Single replacements in a minibinder against a SipW-cognate class signal peptide

The target, a SipW-cognate class signal peptide from Geodermatophilus siccatus, possibly one domain of the protein: MNPRRSALALALALPASLLLGPAQPAAAFGGHTVTVTGGIVLNDDEGDFDNPSQSGIDFTRKMGLTHLAPSSSIFVSYCHGDEVRGEFTVTATLQANDDVVWQPHLKLYEGASCDTSDLDGELSGQFRTLPPNFHQEARIFVPNSDEGGDWASVRYDVIHDVA

The starting binder, 86 residues long: MAPPDEVAVILEPLPSPDGPRYAATFRITRPLADPSIPPAWIEVRTEFPADYKERQLREMGESFEAPANSEAPREALRRLVEEALR

Here is the predicted structure of the unmutated complex.
Amino acid sequence: MNPRRSALALALALPASLLLGPAQPAAAFGGHTVTVTGGIVLNDDEGDFDNPSQSGIDFTRKMGLTHLAPSSSIFVSYCHGDEVRGEFTVTATLQANDDVVWQPHLKLYEGASCDTSDLDGELSGQFRTLPPNFHQEARIFVPNSDEGGDWASVRYDVIHDVA
Amino acid sequence: MAPPDEVAVILEPLPSPDGPRYAATFRITRPLADPSIPPAWIEVRTEFPADYKERQLREMGESFEAPANSEAPREALRRLVEEALR
Repeated sequence: MNPRRSALALALALPASLLLGPAQPAAAFGGHTVTVTGGIVLNDDEGDFDNPSQSGIDFTRKMGLTHLAPSSSIFVSYCHGDEVRGEFTVTATLQANDDVVWQPHLKLYEGASCDTSDLDGELSGQFRTLPPNFHQEARIFVPNSDEGGDWASVRYDVIHDVA
Repeated sequence: MAPPDEVAVILEPLPSPDGPRYAATFRITRPLADPSIPPAWIEVRTEFPADYKERQLREMGESFEAPANSEAPREALRRLVEEALR
């Protein structure tokens, strides 16, 4: 009741709060939090030299959702060996019944540098039922569709917390 | 022409003092035209409480899709979930 009016006032002023820090607590935005936490690994099919064939990073991202601002996205990008880039996106949307729909997208790029626009593989999905206080464990694998050898993989949890 | 996406659902019984309990794993596999290249895939596992209803599992199966070929895999996935619950 009254907390919803306060949340609306904060939502109307959100640009300033995004400039203040790297993450916003979900409790400040009405009590639904979707956390995406895991790691991305890229593999590069090496020619004849001695470089590591794969590396990655871990990540944790949080999305605060309300029924007035129900959708948010996270983005993770990683460059391996200056030539292979992985991009991982998750969009989460709070439904009227308090379930969360989430949509992952993993892309693999490879070129002369990680700035390349040469998309070598991708996969996306849509998962319509993540109830309050549930979590799901997910894995995605995307190869270079033309050659093999290069690939991107992500393993993560999607966690729906309600305060 | 690339082969169609493949859909699988695996139900895993879980220890439970409160009646039957399951984890469900939904997997979509996208084969490539060149079979020497591994397919792309996505896999999602959910553990359910003992009181989770058959209808809710069916609805979750209907929500699992990949962009390409999503309508046919969605129906197949729903049937697999329904059969696995029997």

The site centres on a target strand running through E137, R139 and F141, which pairs with the binder's third strand. Beside it, target W102, L123, F127 and I140 offer a hydrophobic surface, while the binder's first helix lies along the stretch from Q126 to F134. Every residue numbered 99 or higher here is the target's, and the rest are the binder's. Nothing was tested at the bench: all structures and effects on binding are a model's predictions.

If W41Q were adopted, would it be worth keeping for binding purposes? Prediction: not especially; binding barely changes. W41, in the third strand, rests against target R139 and F141 and forms a backbone hydrogen bond with F141. Glutamine gives up the packing but keeps the bond, which suggests that the large ring is dispensable. The starting design remains the running best.

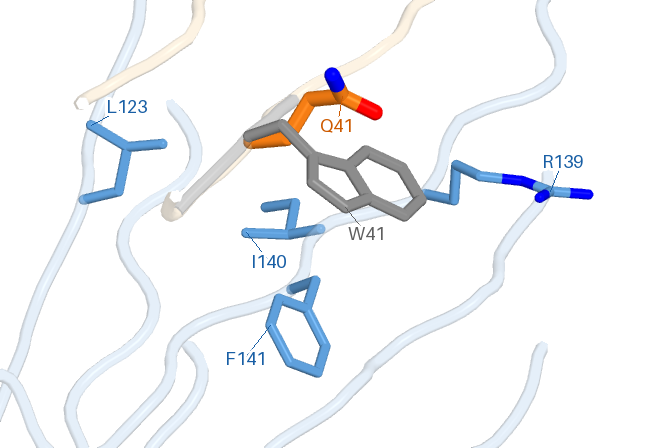
W41Q near target L123, R139, I140 and F141, with the old side chain gray, the new one orange and target residues blue. Dashes in these pictures mark polar contacts in a single prediction; only those that persist from model to model count as bonds in the text.

Had E43D been made, would the binder hold the target more firmly? Prediction: no, about as firmly as before. E43, further along that strand, meets target R139 through both a backbone hydrogen bond and a salt bridge. Aspartate is shorter by a carbon yet keeps both, so the acid's exact reach seems unimportant. E43 stays.

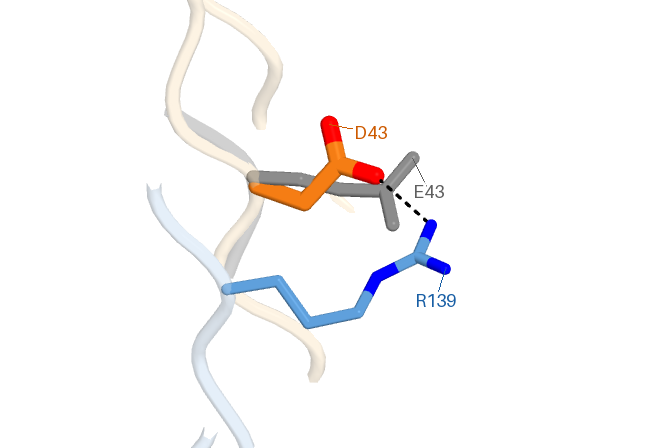
E43D beside target R139.

Statement: W41V would impair recognition of the target. True? Prediction: not true; recognition stays steady. Valine, well suited to strands, preserves the backbone bond to target F141. The tryptophan's packing disappears, while binder E43 now lies against R139. As with glutamine, the backbone appears to do the work here. W41 stays.

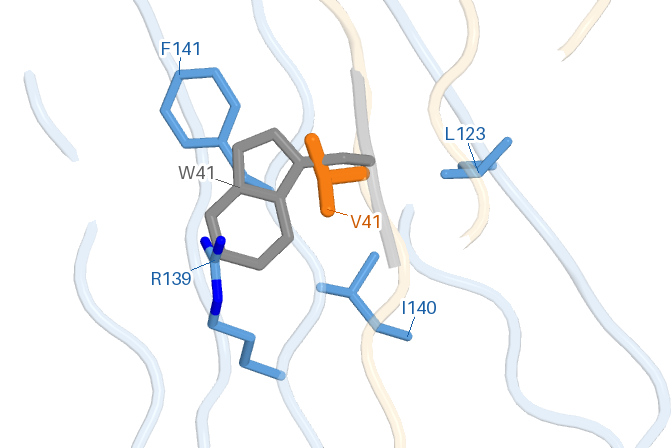
W41V with target L123, R139, I140 and F141.

Would E43L be worth keeping for binding purposes? Prediction: no, binding declines sharply. The model can no longer place the binder reliably, so there are no new contacts to trust. Leucine cannot pair with the positive charge of target R139 as glutamate and aspartate do, and losing that pairing is the likely cause. The replacement is dropped.

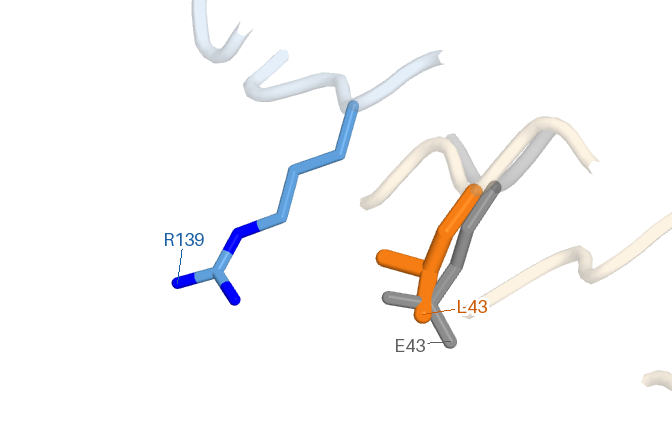
E43L and target R139.

With Y52I, would the binder grip the target more firmly? Prediction: no, about as firmly as before. Y52, in the first helix, leans on target F134, whereas isoleucine finds no lasting partner. That meeting of aromatic rings apparently contributes little, and the running best is unchanged.

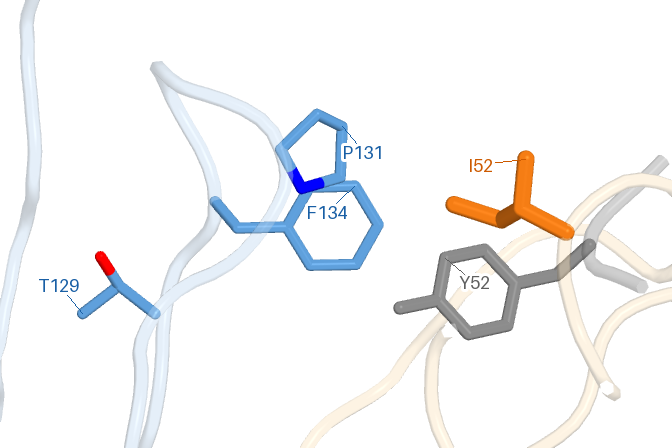
Y52I near target T129, P131 and F134.

Statement: E59F would impair recognition. True? Prediction: not true; recognition holds steady. E59, also in the first helix, has no persistent target contact in this design, and phenylalanine only grazes the polar T129 and Q136. Binder I42 gains packing on target P104, while F64 and E65 leave F127 and Q126. Gains and losses may cancel, and E59 stays.

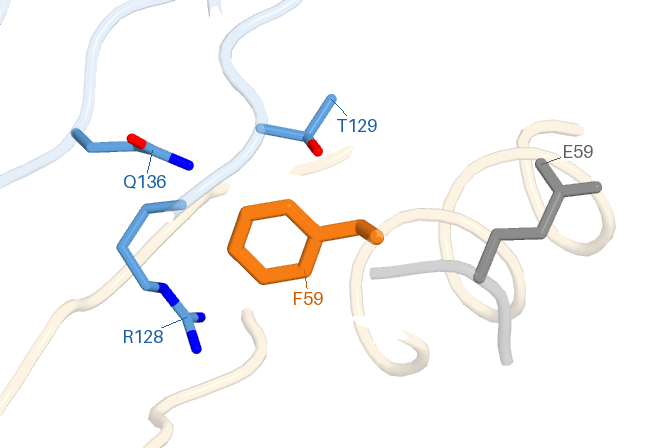
E59F near target R128, T129 and Q136.

If I28L were adopted, would it be worth keeping? Prediction: yes, binding improves with it. Position 28 lies in the second strand, where neither side chain keeps contact with the target. The only contact change noted is binder T46 leaving target F134, which does not explain the gain. Perhaps leucine's different branching settles the binder's own fold. I28L is carried forward as the running best.

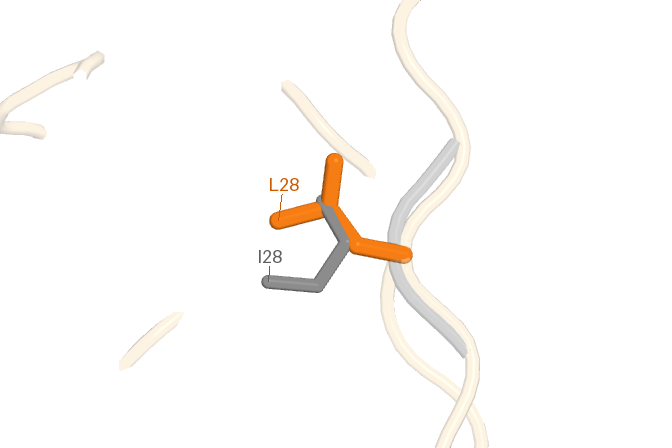
I28L, with no target residue close enough to be drawn.

Had E65Y been added, would the binder hold on more firmly? Prediction: no, less firmly. In the running best, E65 of the first helix forms a backbone hydrogen bond with target Q126. Tyrosine loses it and makes no stable contact in return, perhaps because its bulk shifts this part of the helix. New packing of binder A40 on L123 and I42 on P104 does not appear to compensate. E65 stays.

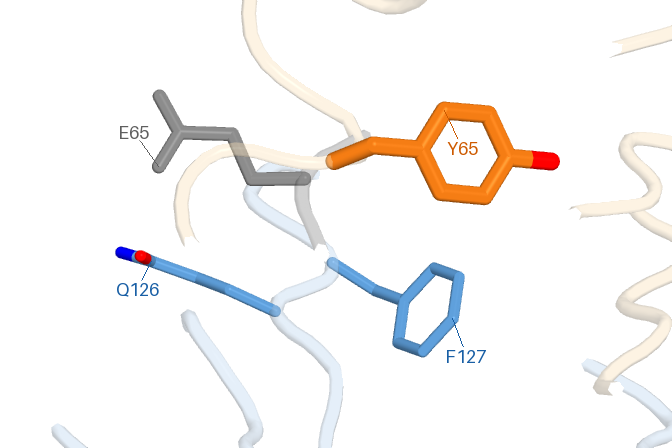
E65Y beside target Q126 and F127.

Statement: T46S would impair recognition. True? Prediction: not true; recognition is much the same. T46, in the third strand, now touches target N133 and hydrogen-bonds to it. Serine bonds to Q136 instead, and binder E59 comes against T129. A small hydroxyl side chain seems to find a polar partner with or without the methyl group. T46 stays.

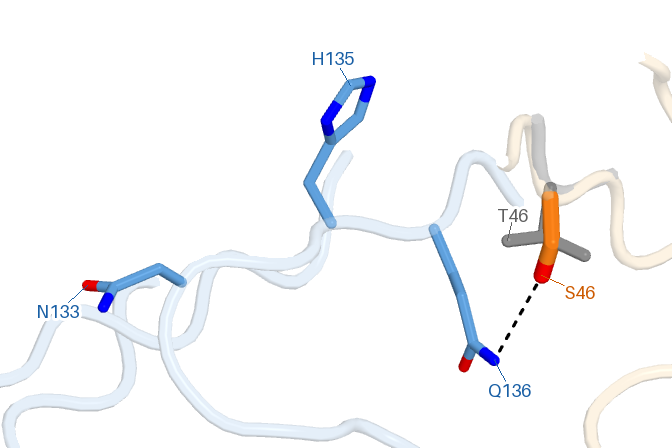
T46S among target N133, H135 and Q136.

Would adopting P38W pay off for binding? Prediction: no, binding declines. P38, in the loop before the third strand, only brushes target F141 and P143. Tryptophan packs against F141, and binder I42, M60 and S63 gain contacts too, although Q56 leaves target L130. The added contacts do not account for a decline; proline's rigidity may be worth more than they are. P38 stays.

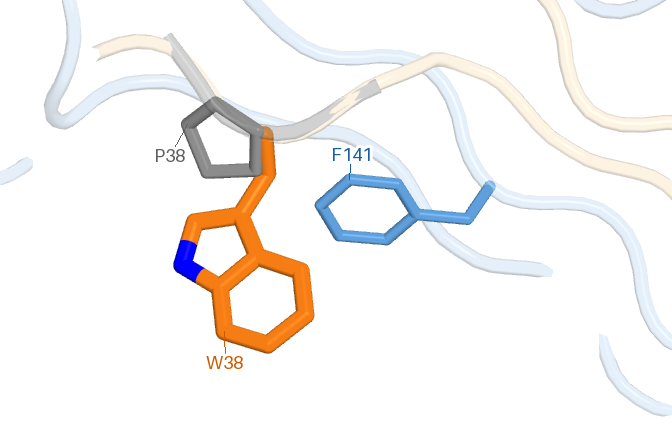
P38W next to target F141.

Had P39G been made, would the hold be firmer? Prediction: no, it would be weaker. Both proline and glycine barely reach target F141 and P143, so the local contacts offer no explanation. Glycine frees a backbone that proline restrains, and a looser approach to the pairing strand may cost more to order on binding. P39 stays.

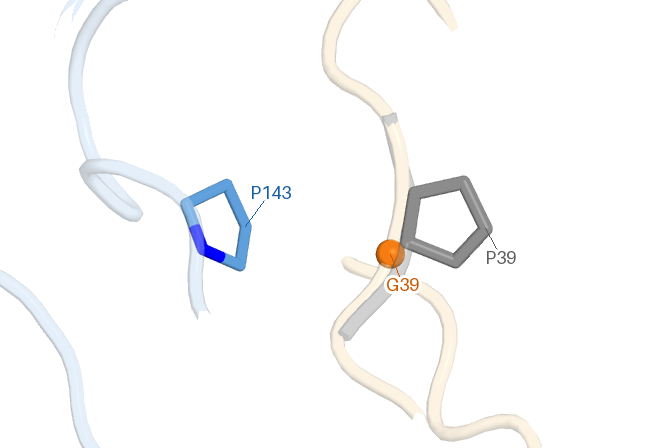
P39G near target P143.

Statement: Y52E would impair recognition. True? Prediction: not true; recognition would improve greatly. In the running best, Y52 lies on target P131 and P132, whereas glutamate lies against F134. Further along the helix, binder E59 gains packing on T129, M60 packs on F127, and E62 forms a salt bridge with R128. Binder R30 and Q56 leave L123 and L130.

The benefit plausibly comes from a better-seated helix, since E52 makes no salt bridge with the target itself. Isoleucine brought no predicted gain here, albeit before I28L, so merely removing the ring may not suffice. Y52E is carried forward, making I28L+Y52E the running best.

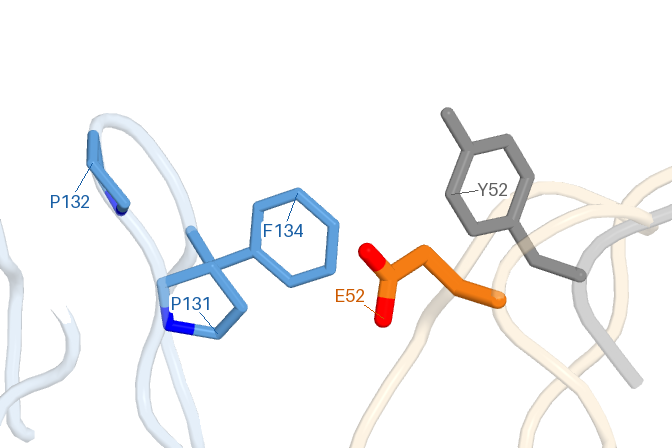
Y52E with target P131, P132 and F134.

If A40L were adopted, would it be worth keeping? Prediction: not especially; binding hardly moves. A40, at the start of the third strand, skims target L123, F141 and P143. Leucine reaches far enough to pack on L123 and P143, a reasonable hydrophobic match, but filling this space seems to add little. A40 stays.

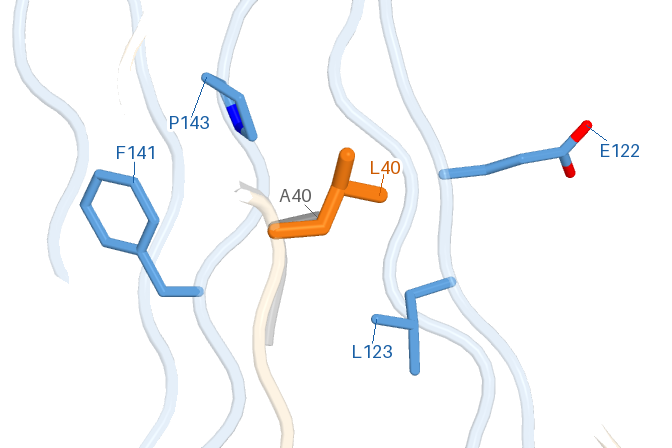
A40L among target E122, L123, F141 and P143.

With S63T, would the binder hold the target more firmly? Prediction: no, less firmly. S63, in the first helix, hydrogen-bonds to the backbone of target Q126 and R128 and touches F127. Threonine keeps only the F127 contact, and both the M60 packing on F127 and the E62 salt bridge with R128 vanish. The extra methyl probably crowds a close fit, and new contacts from binder F26, R30 and V44 do not make up for it. S63 stays.

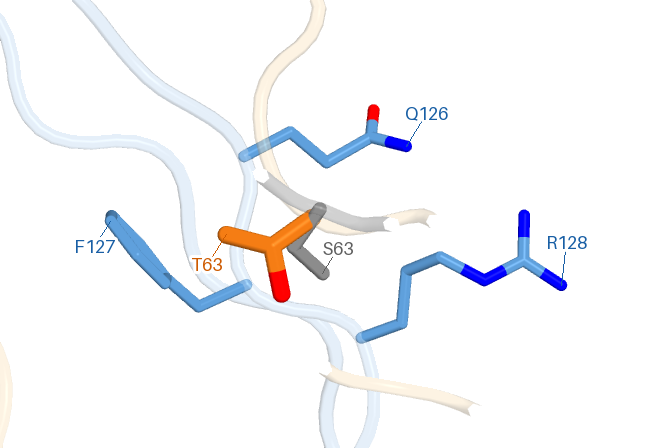
S63T against target Q126, F127 and R128.

Statement: Q56I would impair recognition. True? Prediction: true, recognition would suffer. Q56, in the same helix, rests on target F134. Isoleucine keeps that contact and adds T129 and P131, while binder V44 and F48 gain packing on Q136 and F134. The contacts leave the decline unexplained, though a stiff, branched side chain may suit this helix less than flexible glutamine. Q56 stays.

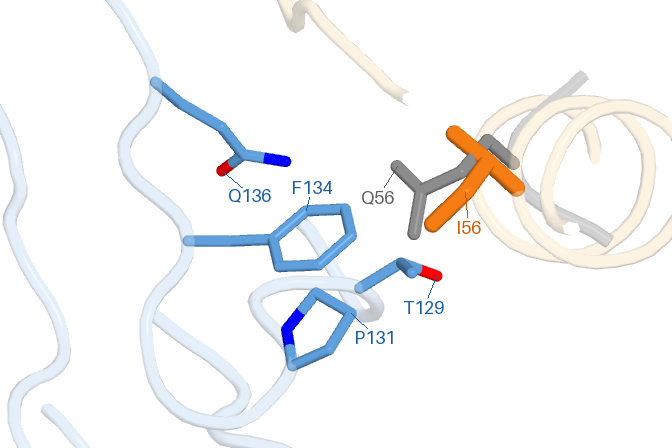
Q56I with target T129, P131, F134 and Q136.

Would E47S be worth keeping for binding purposes? Prediction: not especially; binding barely changes. E47, late in the third strand, sits near the like charge of target E137. Serine removes that pairing and lightly touches F134 and H135, while binder F48 settles on F134. Any repulsion was presumably mild, and E47 stays.

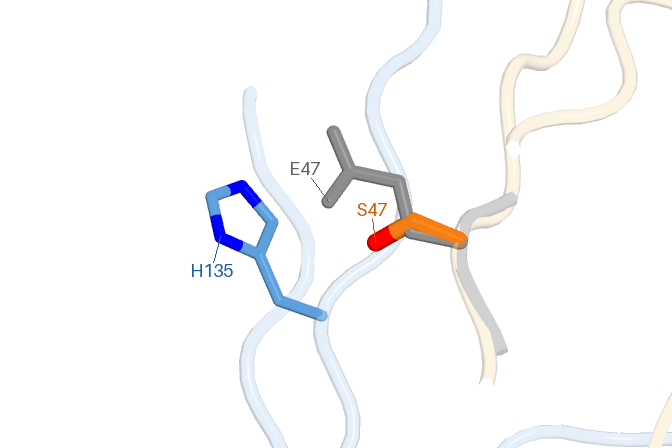
E47S near target H135.

Had A2P been made, would the grip be firmer? Prediction: no, about the same. Position 2 is in the loop at the binder's N-terminus, and neither alanine nor proline engages the target in any lasting way. Stiffening this end seems irrelevant to the interface, and A2 stays.

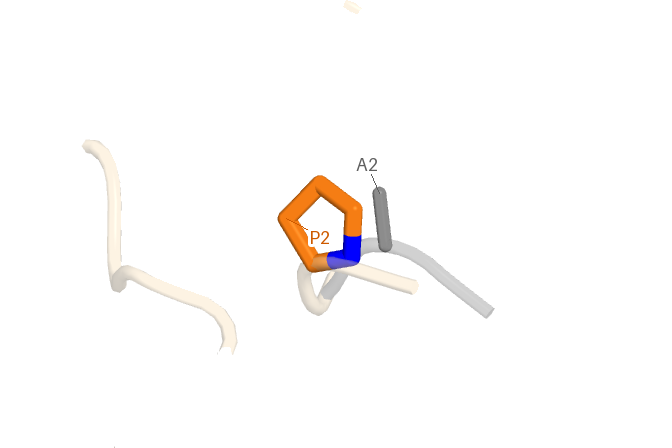
A2P, with no target residue near enough to be shown.

Statement: E59D would impair recognition. True? Prediction: not true; recognition stays steady. E59 now forms a salt bridge with target R128 and packs on T129. The shorter aspartate keeps the packing and trades the bridge for a hydrogen bond to T129, while binder E47 is no longer close to E137. Together with the phenylalanine trial, this suggests a tolerant position. E59 stays.

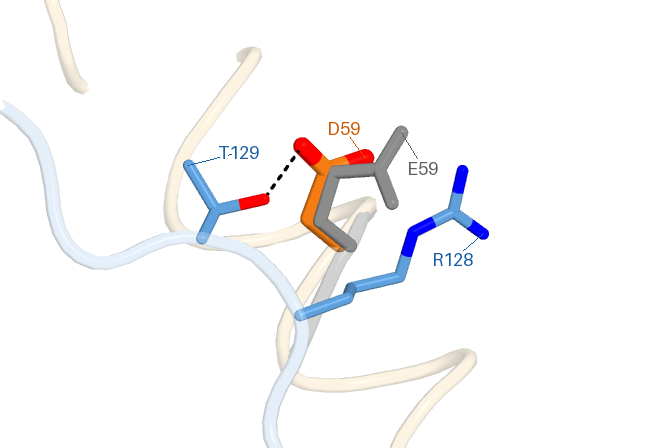
E59D beside target R128 and T129.

The best design overall is I28L+Y52E, predicted to bind far better than the start, with a confidently modelled interface: MAPPDEVAVILEPLPSPDGPRYAATFRLTRPLADPSIPPAWIEVRTEFPADEKERQLREMGESFEAPANSEAPREALRRLVEEALR

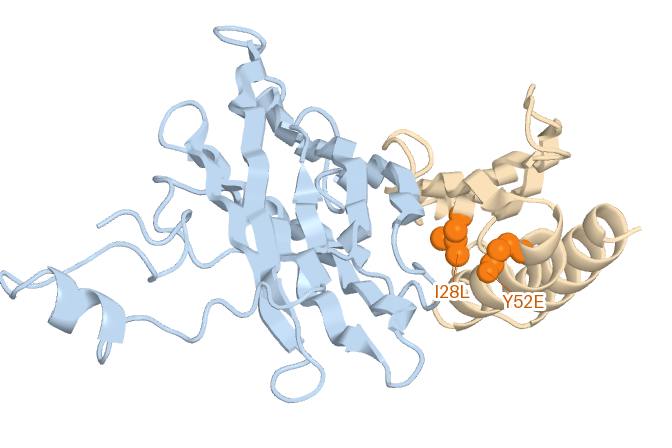
The whole final complex, target pale blue and binder pale orange, with side chains that differ from the start as orange spheres.

What, then, does this target want from a binder? The predictions favor a strand whose backbone pairs with target F141, R139 and E137 through binder positions 41, 43 and 45. Position 43 needs an acid facing R139, either glutamate or aspartate, while the side chain at 41 can vary. In the modelled complex, binder R45 forms a salt bridge with E137, and hydrophobic I42 and V44 cover W102, L123, F127 and I140, although these binder positions were never varied.

Along the helix, the predictions favor glutamate at 52, glutamine at 56 and a small serine at 63 that can reach the target's backbone. Around them, binder M60 and F64 pack on F127, E59 and E62 pair with R128, and R55 pairs with D99; of these, only 59 was varied, and it proved tolerant. Away from direct contact, leucine is preferred to isoleucine at 28.

The predictions argue against leucine at 43 above all, and also against replacing the prolines at 38 and 39, branching at 56 or 63, and tyrosine at 65. Extra hydrophobic contact at 38, 40 or 56 brings no predicted gain, so the favored design keeps its charge pairing and backbone hydrogen bonds without added bulk.